The target is a ribosomal protein/NADH dehydrogenase domain-containing protein from Mucorales.

Target sequence: MSLRTLKSTKEILQQLKSGSGAAQLPSNISKIALTFALKGKNESASARHFLNENLPRIQYNNPQVEYEVNKVADANIKPTVTLHFRNGASKTLDIARVKSSTICDQIFAN

Starting nanobody, numbered sequentially along the chain: QVQLQESGGGLVQPGGSLRLSCAASGFTFSNYYMNWVRQAPGEGREWVSSINDGGDSTYYADSVKGRFTIARDNVKNTLYLLMDSLKSDDTAVYYCARSFRPLQWFLGLALSWGQGTQVTVSS

Backbone model:
Amino acid sequence: MSLRTLKSTKEILQQLKSGSGAAQLPSNISKIALTFALKGKNESASARHFLNENLPRIQYNNPQVEYEVNKVADANIKPTVTLHFRNGASKTLDIARVKSSTICDQIFAN
Amino acid sequence: QVQLQESGGGLVQPGGSLRLSCAASGFTFSNYYMNWVRQAPGEGREWVSSINDGGDSTYYADSVKGRFTIARDNVKNTLYLLMDSLKSDDTAVYYCARSFRPLQWFLGLALSWGQGTQVTVSS
Repeated sequence: MSLRTLKSTKEILQQLKSGSGAAQLPSNISKIALTFALKGKNESASARHFLNENLPRIQYNNPQVEYEVNKVADANIKPTVTLHFRNGASKTLDIARVKSSTICDQIFAN
Repeated sequence: QVQLQESGGGLVQPGGSLRLSCAASGFTFSNYYMNWVRQAPGEGREWVSSINDGGDSTYYADSVKGRFTIARDNVKNTLYLLMDSLKSDDTAVYYCARSFRPLQWFLGLALSWGQGTQVTVSS
């Protein structure tokens, strides 16, 4: 169920506690950064859905992690998720045309 | 470094007006919802108002509807709260907060908080 259609605190809480992203992240992740083009092409549609639906679930269940959103004017950029790890390393996932639930699966597989 | 800095609080008489500002830096202001949340002495934090990233959708707690106006300037990276017809019950520290969604249902969705500005409504 989409977070955008929910009307009450109870319904919103229930949706934050279940579904894609409602789990503990791998403990080595310190930050998640989402980057996509401000003017949506089809390549960024799943990034926008991930931002609106899955990222709030992840954030609710992992409040210790930092979250950043970068909507950029360059329409030619590829949408990405960058995972920052506590040891200072990072990993960037190309998410163009990737379903938002699959984006979640890739994040949690680390 | 993300920073949110509120200003414009003060002492005002009932029926008076005040304008709060929140200066934002260290992030792209226009990518986020912005929120006002207040905390009265001895109480928990209470959501007051939210505004979407473009400024075209606004949300208000029932207790402030018709009296408070939220606005944003995405050029100056500043959030505002215009408070009219102030009452003693509006006395609180006022915080700005950034988020992906309005905080009206869950303050735990806040990504960052300001330091707060004191508003005191007293005769």

Every structure and binding outcome here is computed, and nothing has been measured.

What happens if the binder's CDR3 takes two changes, F to S at position 100 and L to Y at position 109? F100 rests against target L51, L55, Y67 and V69, and L109 against target L16.

Result: The pair is expected to hurt, and the starting design remains the template for further changes. No reliable binding pose emerges. Lost hydrophobic contact may be responsible, but this round cannot separate the two changes.

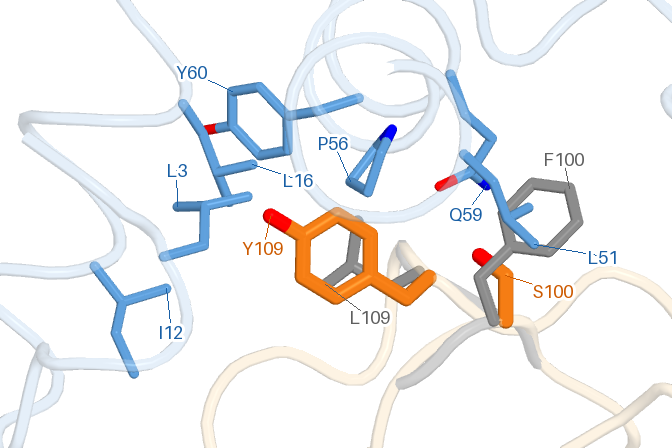
F to S at position 100 and L to Y at position 109 are overlaid on the template's pose, with old side chains gray, new ones orange, and target residues, including L16, L51 and P56, blue. Only one of the repeated predictions is pictured each time, with dashes for its possible hydrogen bonds; only those that persist from model to model count as bonds in the text.

What about G to L at position 108 of CDR3, where the glycine only grazes target Q59?

Result: Predicted affinity decreases, and the binder's placement becomes uncertain. The loop may need glycine's small size or backbone freedom here.

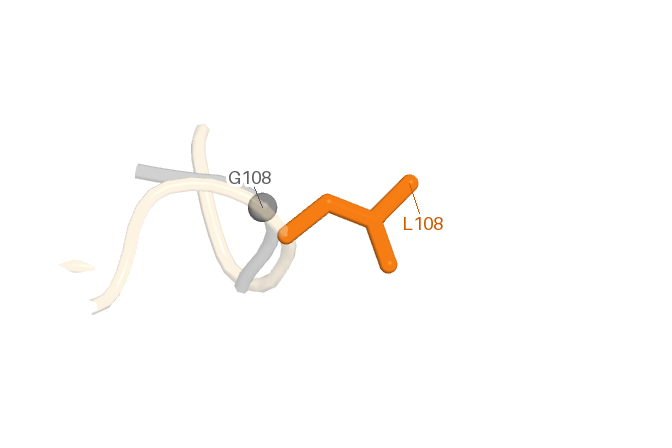
G to L at position 108 is overlaid on the template's pose, with no target residue near enough to draw.

How does L to E at position 109 fare? The binder's leucine touches L16 on a target helix.

Result: This change is predicted to impair binding, and it yields no dependable pose. A charged carboxylate is probably a poor partner for the target's nonpolar leucine.

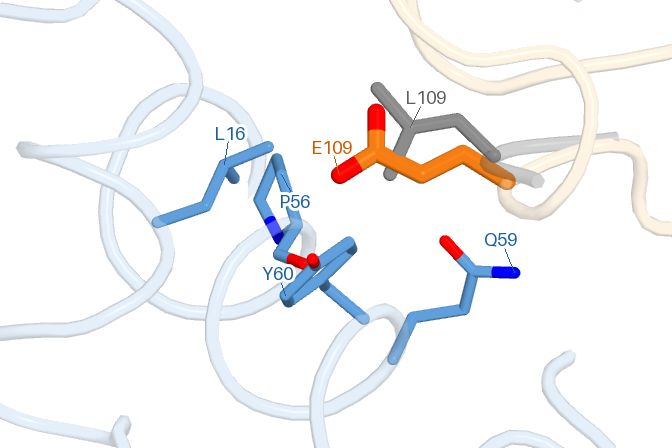
L to E at position 109 is overlaid on the template's pose beside target L16, P56, Q59 and Y60.

In CDR1, what does N to D at position 31 do? N31 hydrogen-bonds to the backbone of target V69 and lies against K71 on the same strand.

Result: The variant is less likely to bind, by the model, and its contacts are unresolved. Although a nearby lysine might seem to welcome a negative charge, aspartate lacks the amide's hydrogen-bond donor, which may matter more.

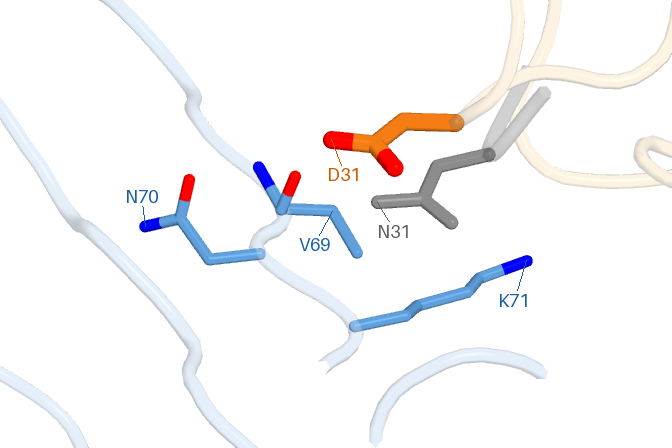
N to D at position 31 appears with target V69, N70 and K71.

What if L to Y at position 109 comes alone, replacing the binder leucine that meets target L16?

Result: It is expected to hurt even without the serine at position 100. There is no trustworthy pose to inspect, but tyrosine's larger, flat ring may fit this spot poorly.

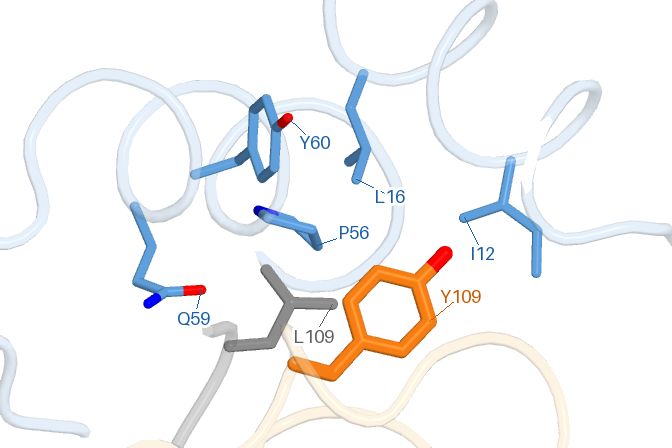
L to Y at position 109 is shown among target I12, L16, P56, Q59 and Y60.

What follows from F to W at position 100? The binder's phenylalanine spans the target's helical L51 and L55 and its strand residues Y67 and V69.

Result: Predicted affinity decreases, and the model settles on no clear arrangement. Tryptophan is still aromatic, but it may be too bulky for the space between helix and strand.

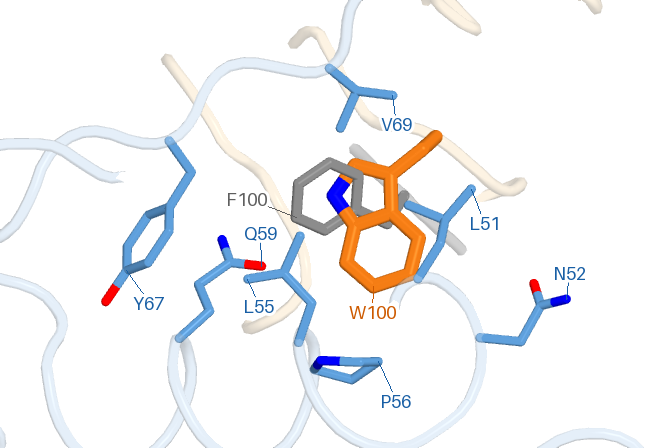
F to W at position 100 is shown with target residues including L51, L55, Y67 and V69.

How does the model respond to L to I at position 109, again at the binder's contact with target L16?

Result: The change is predicted to impair binding, leaving the pose in doubt. Isoleucine matches leucine in size and greasiness but branches closer to the backbone, which suggests that shape matters here.

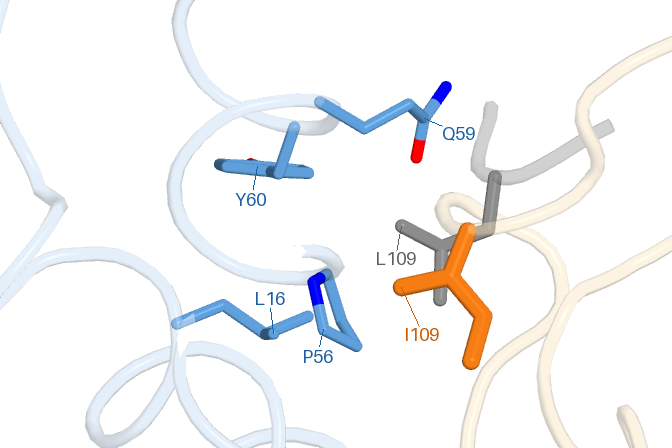
L to I at position 109 appears beside target L16, P56, Q59 and Y60.

What about R to G at position 101 with F to G at position 106, both in CDR3? R101 touches target P56 and R4, bringing two positive charges close, while F106 lies against target L13 and L16.

Result: By the model, this variant is less likely to bind, and it cannot be placed reliably. Lost packing and a floppier loop could outweigh any relief of charge repulsion, though neither change is tested alone.

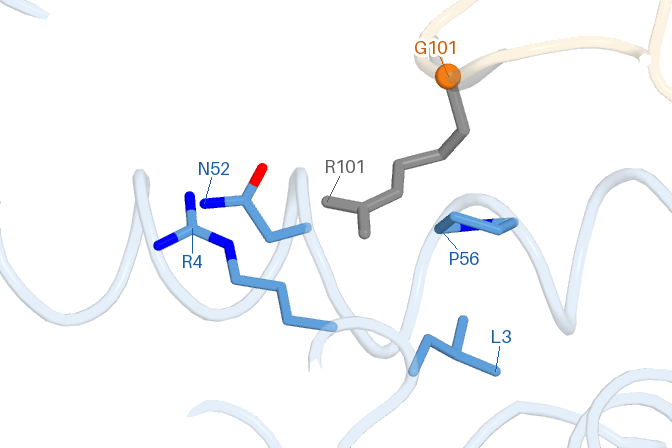
R to G at position 101 is overlaid on the template's pose near target L3, R4, N52 and P56.

And R to Y at position 101 with F to Y at position 106? Again, the outgoing arginine meets target R4 and P56, and the phenylalanine meets target L13 and L16.

Result: The pair is predicted to improve binding, and this design becomes the template. Y101 hydrogen-bonds to the backbone of target L51 and rests against L51 and P56, while Y106 touches target L13 and Y60. Elsewhere, binder F100 reaches target E68, W105 reaches target L3, and the Q104 backbone bonds to target T9. Binder N31, L109 and L111 lose their respective links to target V69, L16 and Y67. Trading charge repulsion for a hydrogen bond plausibly contributes, but the credit belongs to the pair.

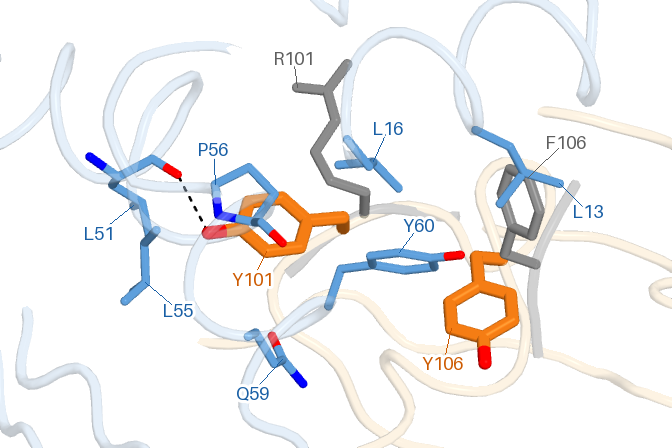
R to Y at position 101 and F to Y at position 106 appear with target residues including L13, L51, P56 and Y60.

What does N to F at position 31 bring? In this template, binder N31 leans on target K71 and hydrogen-bonds to its backbone.

Result: The change is expected to hurt, with no convincing pose. Like aspartate, phenylalanine has no side-chain hydrogen-bond donor, so the target strand may prefer a small, neutral amide here.

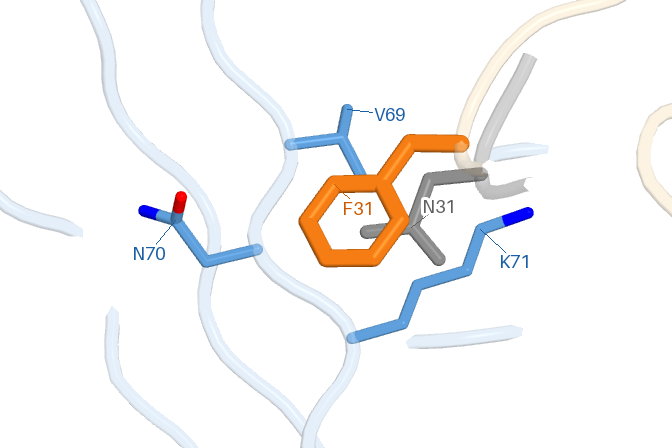
N to F at position 31 is shown beside target V69, N70 and K71.

What happens with Q to P at position 104 and W to N at position 105 in CDR3? The Q104 backbone hydrogen-bonds to target T9, and W105 contacts target L3, R4, I12 and P56.

Result: Predicted affinity decreases sharply, and the complex is poorly defined. Proline restricts the backbone and removes its NH, while asparagine gives up a broad nonpolar surface. Either or both could contribute.

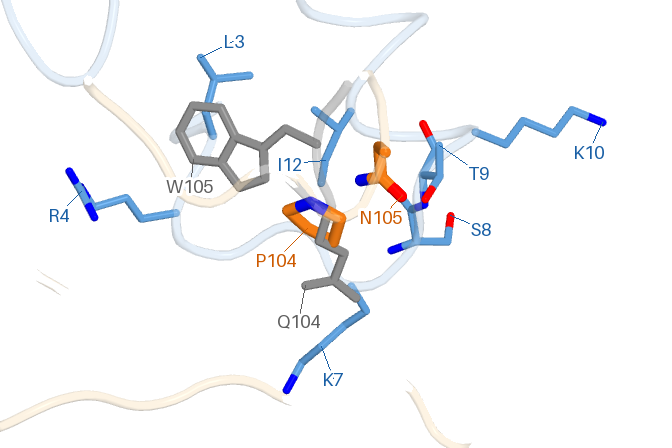
Q to P at position 104 and W to N at position 105 are overlaid on the template's pose near target residues including L3, R4, T9 and I12.

How does L to I at position 109 fare in the present template? Binder L109 now sits against target Q59 and bonds to it through its own backbone.

Result: The variant is much less likely to bind, by the model. Its contacts cannot be read with confidence, but branching beside the backbone could disturb the local fit, including that hydrogen bond.

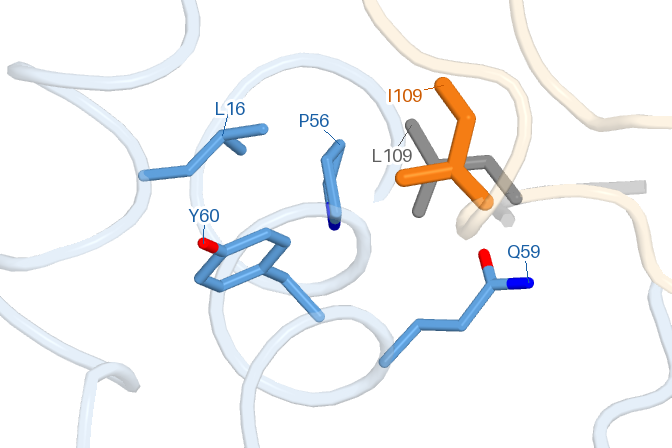
L to I at position 109 is drawn with target L16, P56, Q59 and Y60.

What about L to P at position 107, a CDR3 residue that makes no consistent contact with the target?

Result: This change is expected to help and joins the template. The proline has no lasting target contact either, but binder L109 gains one with target Y60. Proline may steady the loop in a shape that presents its neighbours well.

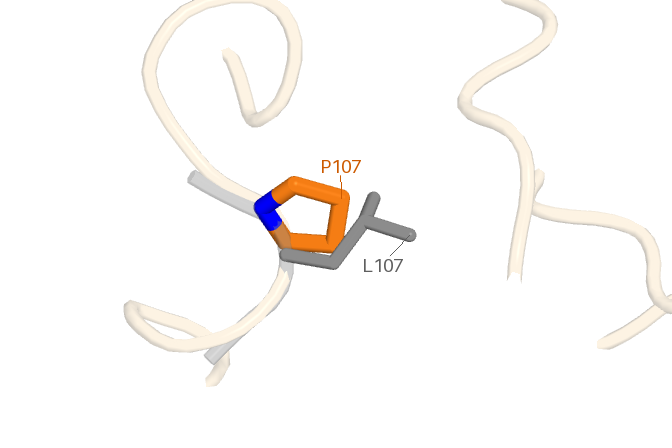
L to P at position 107 is shown with no target residue within drawing range.

What comes of Y to L at position 101? The binder's tyrosine touches target L51 and P56 and hydrogen-bonds to the L51 backbone.

Result: Predicted affinity decreases, so tyrosine stays. Leucine keeps only the P56 contact, while binder F100 loses target E68 and W105 loses target L3. Tyrosine's reach and hydroxyl probably anchor the loop to this helix in a way leucine cannot.

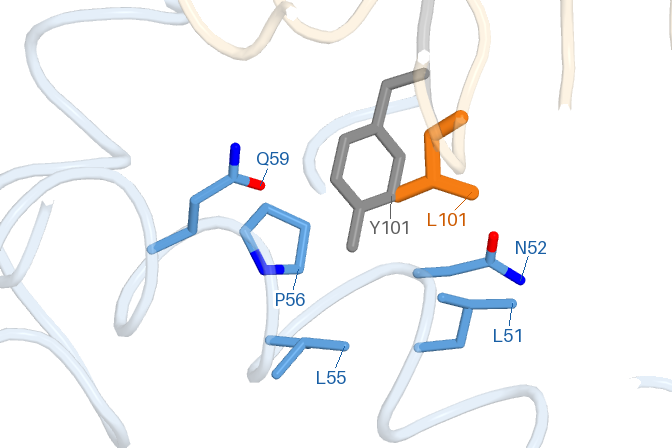
Y to L at position 101 appears among target L51, N52, L55, P56 and Q59.

And F to L at position 100? The binder's ring currently contacts target L51, L55, Y67, E68 and V69.

Result: Predicted affinity increases greatly, making this the new template. L100 retains only the contact with target V69, so the contacts do not explain the gain. A smaller hydrophobic residue may sit with less strain, which would agree with tryptophan's poor showing.

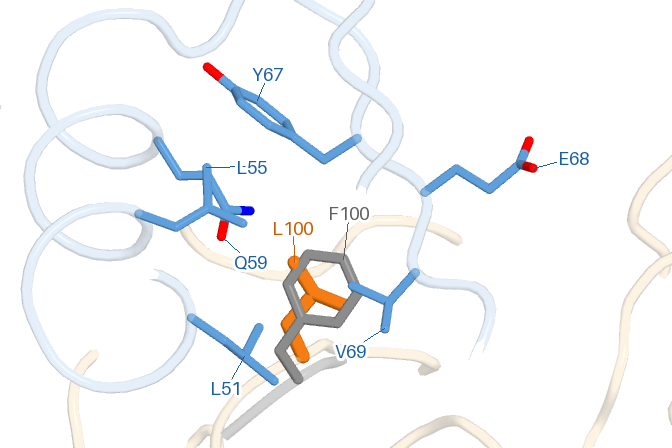
F to L at position 100 is shown with target L51, L55, Q59, Y67, E68 and V69.

Back in CDR1, what does Y to R at position 32 do? Y32 hydrogen-bonds to the backbone of target V69.

Result: The change is predicted to impair binding severely. Arginine also bonds to that backbone, but binder L111 loses contact with target Y67. The hydrogen bond alone seems insufficient, and tyrosine's rigid, uncharged ring may suit this strand better.

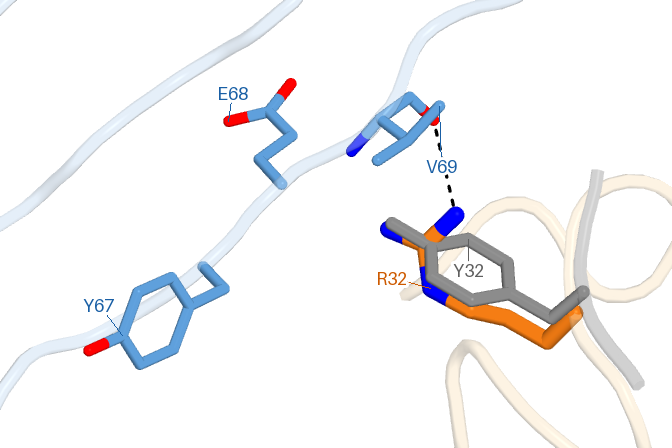
Y to R at position 32 appears next to target Y67, E68 and V69.

What is the effect of W to G at position 105, where the binder's tryptophan lies against target L3, I12 and P56?

Result: It is expected to hurt badly. Glycine makes a backbone hydrogen bond to target T9, and binder L100 and L109 pick up target L55 and L16, respectively. These additions apparently cannot replace a large ring covering nonpolar helical surface.

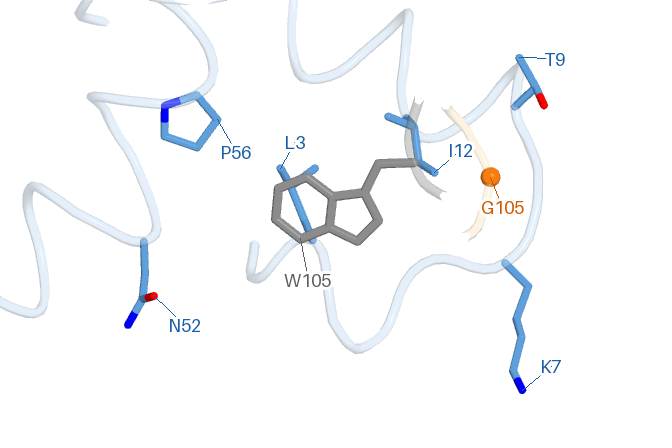
W to G at position 105 is drawn with target residues including L3, T9, I12 and P56.

How about W to N at position 105 on its own, replacing the same ring beside target L3, I12 and P56?

Result: By the model, the variant is less likely to bind. Asparagine only brushes target I12. Binder Y106 leaves target L13 and Y60 for P56, L109 also meets target P56, and P107 reaches target T9. The loop seems to rearrange around the missing ring without making up for it.

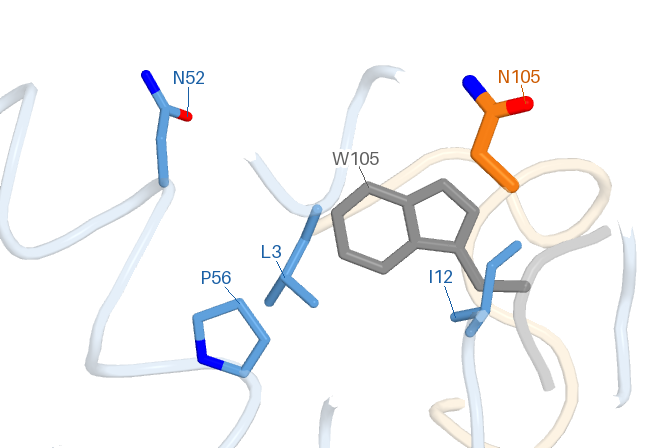
W to N at position 105 appears with target L3, I12, N52 and P56.

What if L to F at position 100 accompanies Y to G at position 101? Binder L100 touches target V69, while Y101 rests on target L51 and P56 and bonds to the L51 backbone.

Result: Predicted affinity decreases steeply, no secure pose is found, and the template stands. Restoring phenylalanine reverses a large predicted gain. Losing tyrosine's contacts probably costs something too, though its share is not isolated.

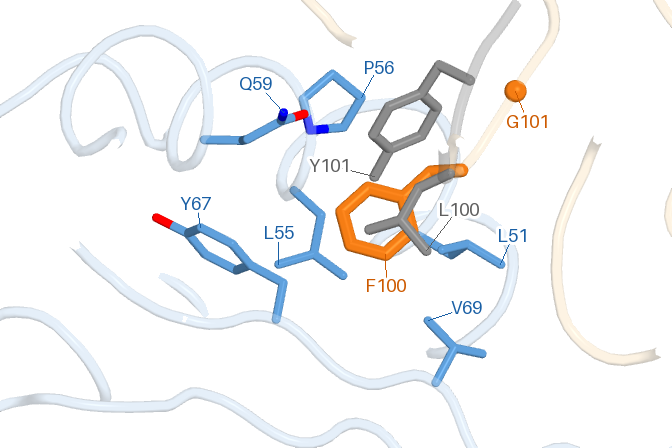
L to F at position 100 and Y to G at position 101 are shown with target residues including L51, P56, Y67 and V69.

The best design overall carries F to L at position 100, R to Y at position 101, F to Y at position 106 and L to P at position 107. By the model, it is far more likely to bind than the starting nanobody, and its interface is predicted with confidence.

Final sequence: QVQLQESGGGLVQPGGSLRLSCAASGFTFSNYYMNWVRQAPGEGREWVSSINDGGDSTYYADSVKGRFTIARDNVKNTLYLLMDSLKSDDTAVYYCARSLYPLQWYPGLALSWGQGTQVTVSS

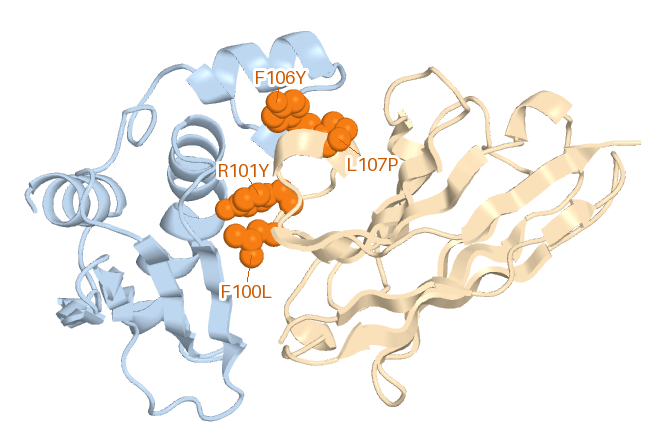
The whole final complex shows the target in pale blue and the binder in pale orange, with side chains that differ from the start as orange spheres.

So what does this target want from a binder? Along the target strand, the predictions favor neutral hydrogen-bonding residues in CDR1, with N31 and Y32 both reaching the backbone of target V69. Binder D53 adds a salt bridge to target K71, and L111 rests on target Y67, although no round tests either. At binder position 100, the preference is for leucine, a modest hydrophobic side chain, over an aromatic ring.

Across the target helices, the predictions favor aromatic residues in CDR3: Y101 against target L51 and P56, and W105 over target L3, I12 and P56. Y106 meets target L13 and Y60, though its own contribution is never isolated. The loop does best with proline at 107, glycine at 108, and leucine at 109 beside target Q59 and Y60. The predictions argue against aspartate or phenylalanine at 31, arginine at 32, extra bulk at 100 or 108, smaller residues at 101 or 105, and even so close a substitute as isoleucine at 109.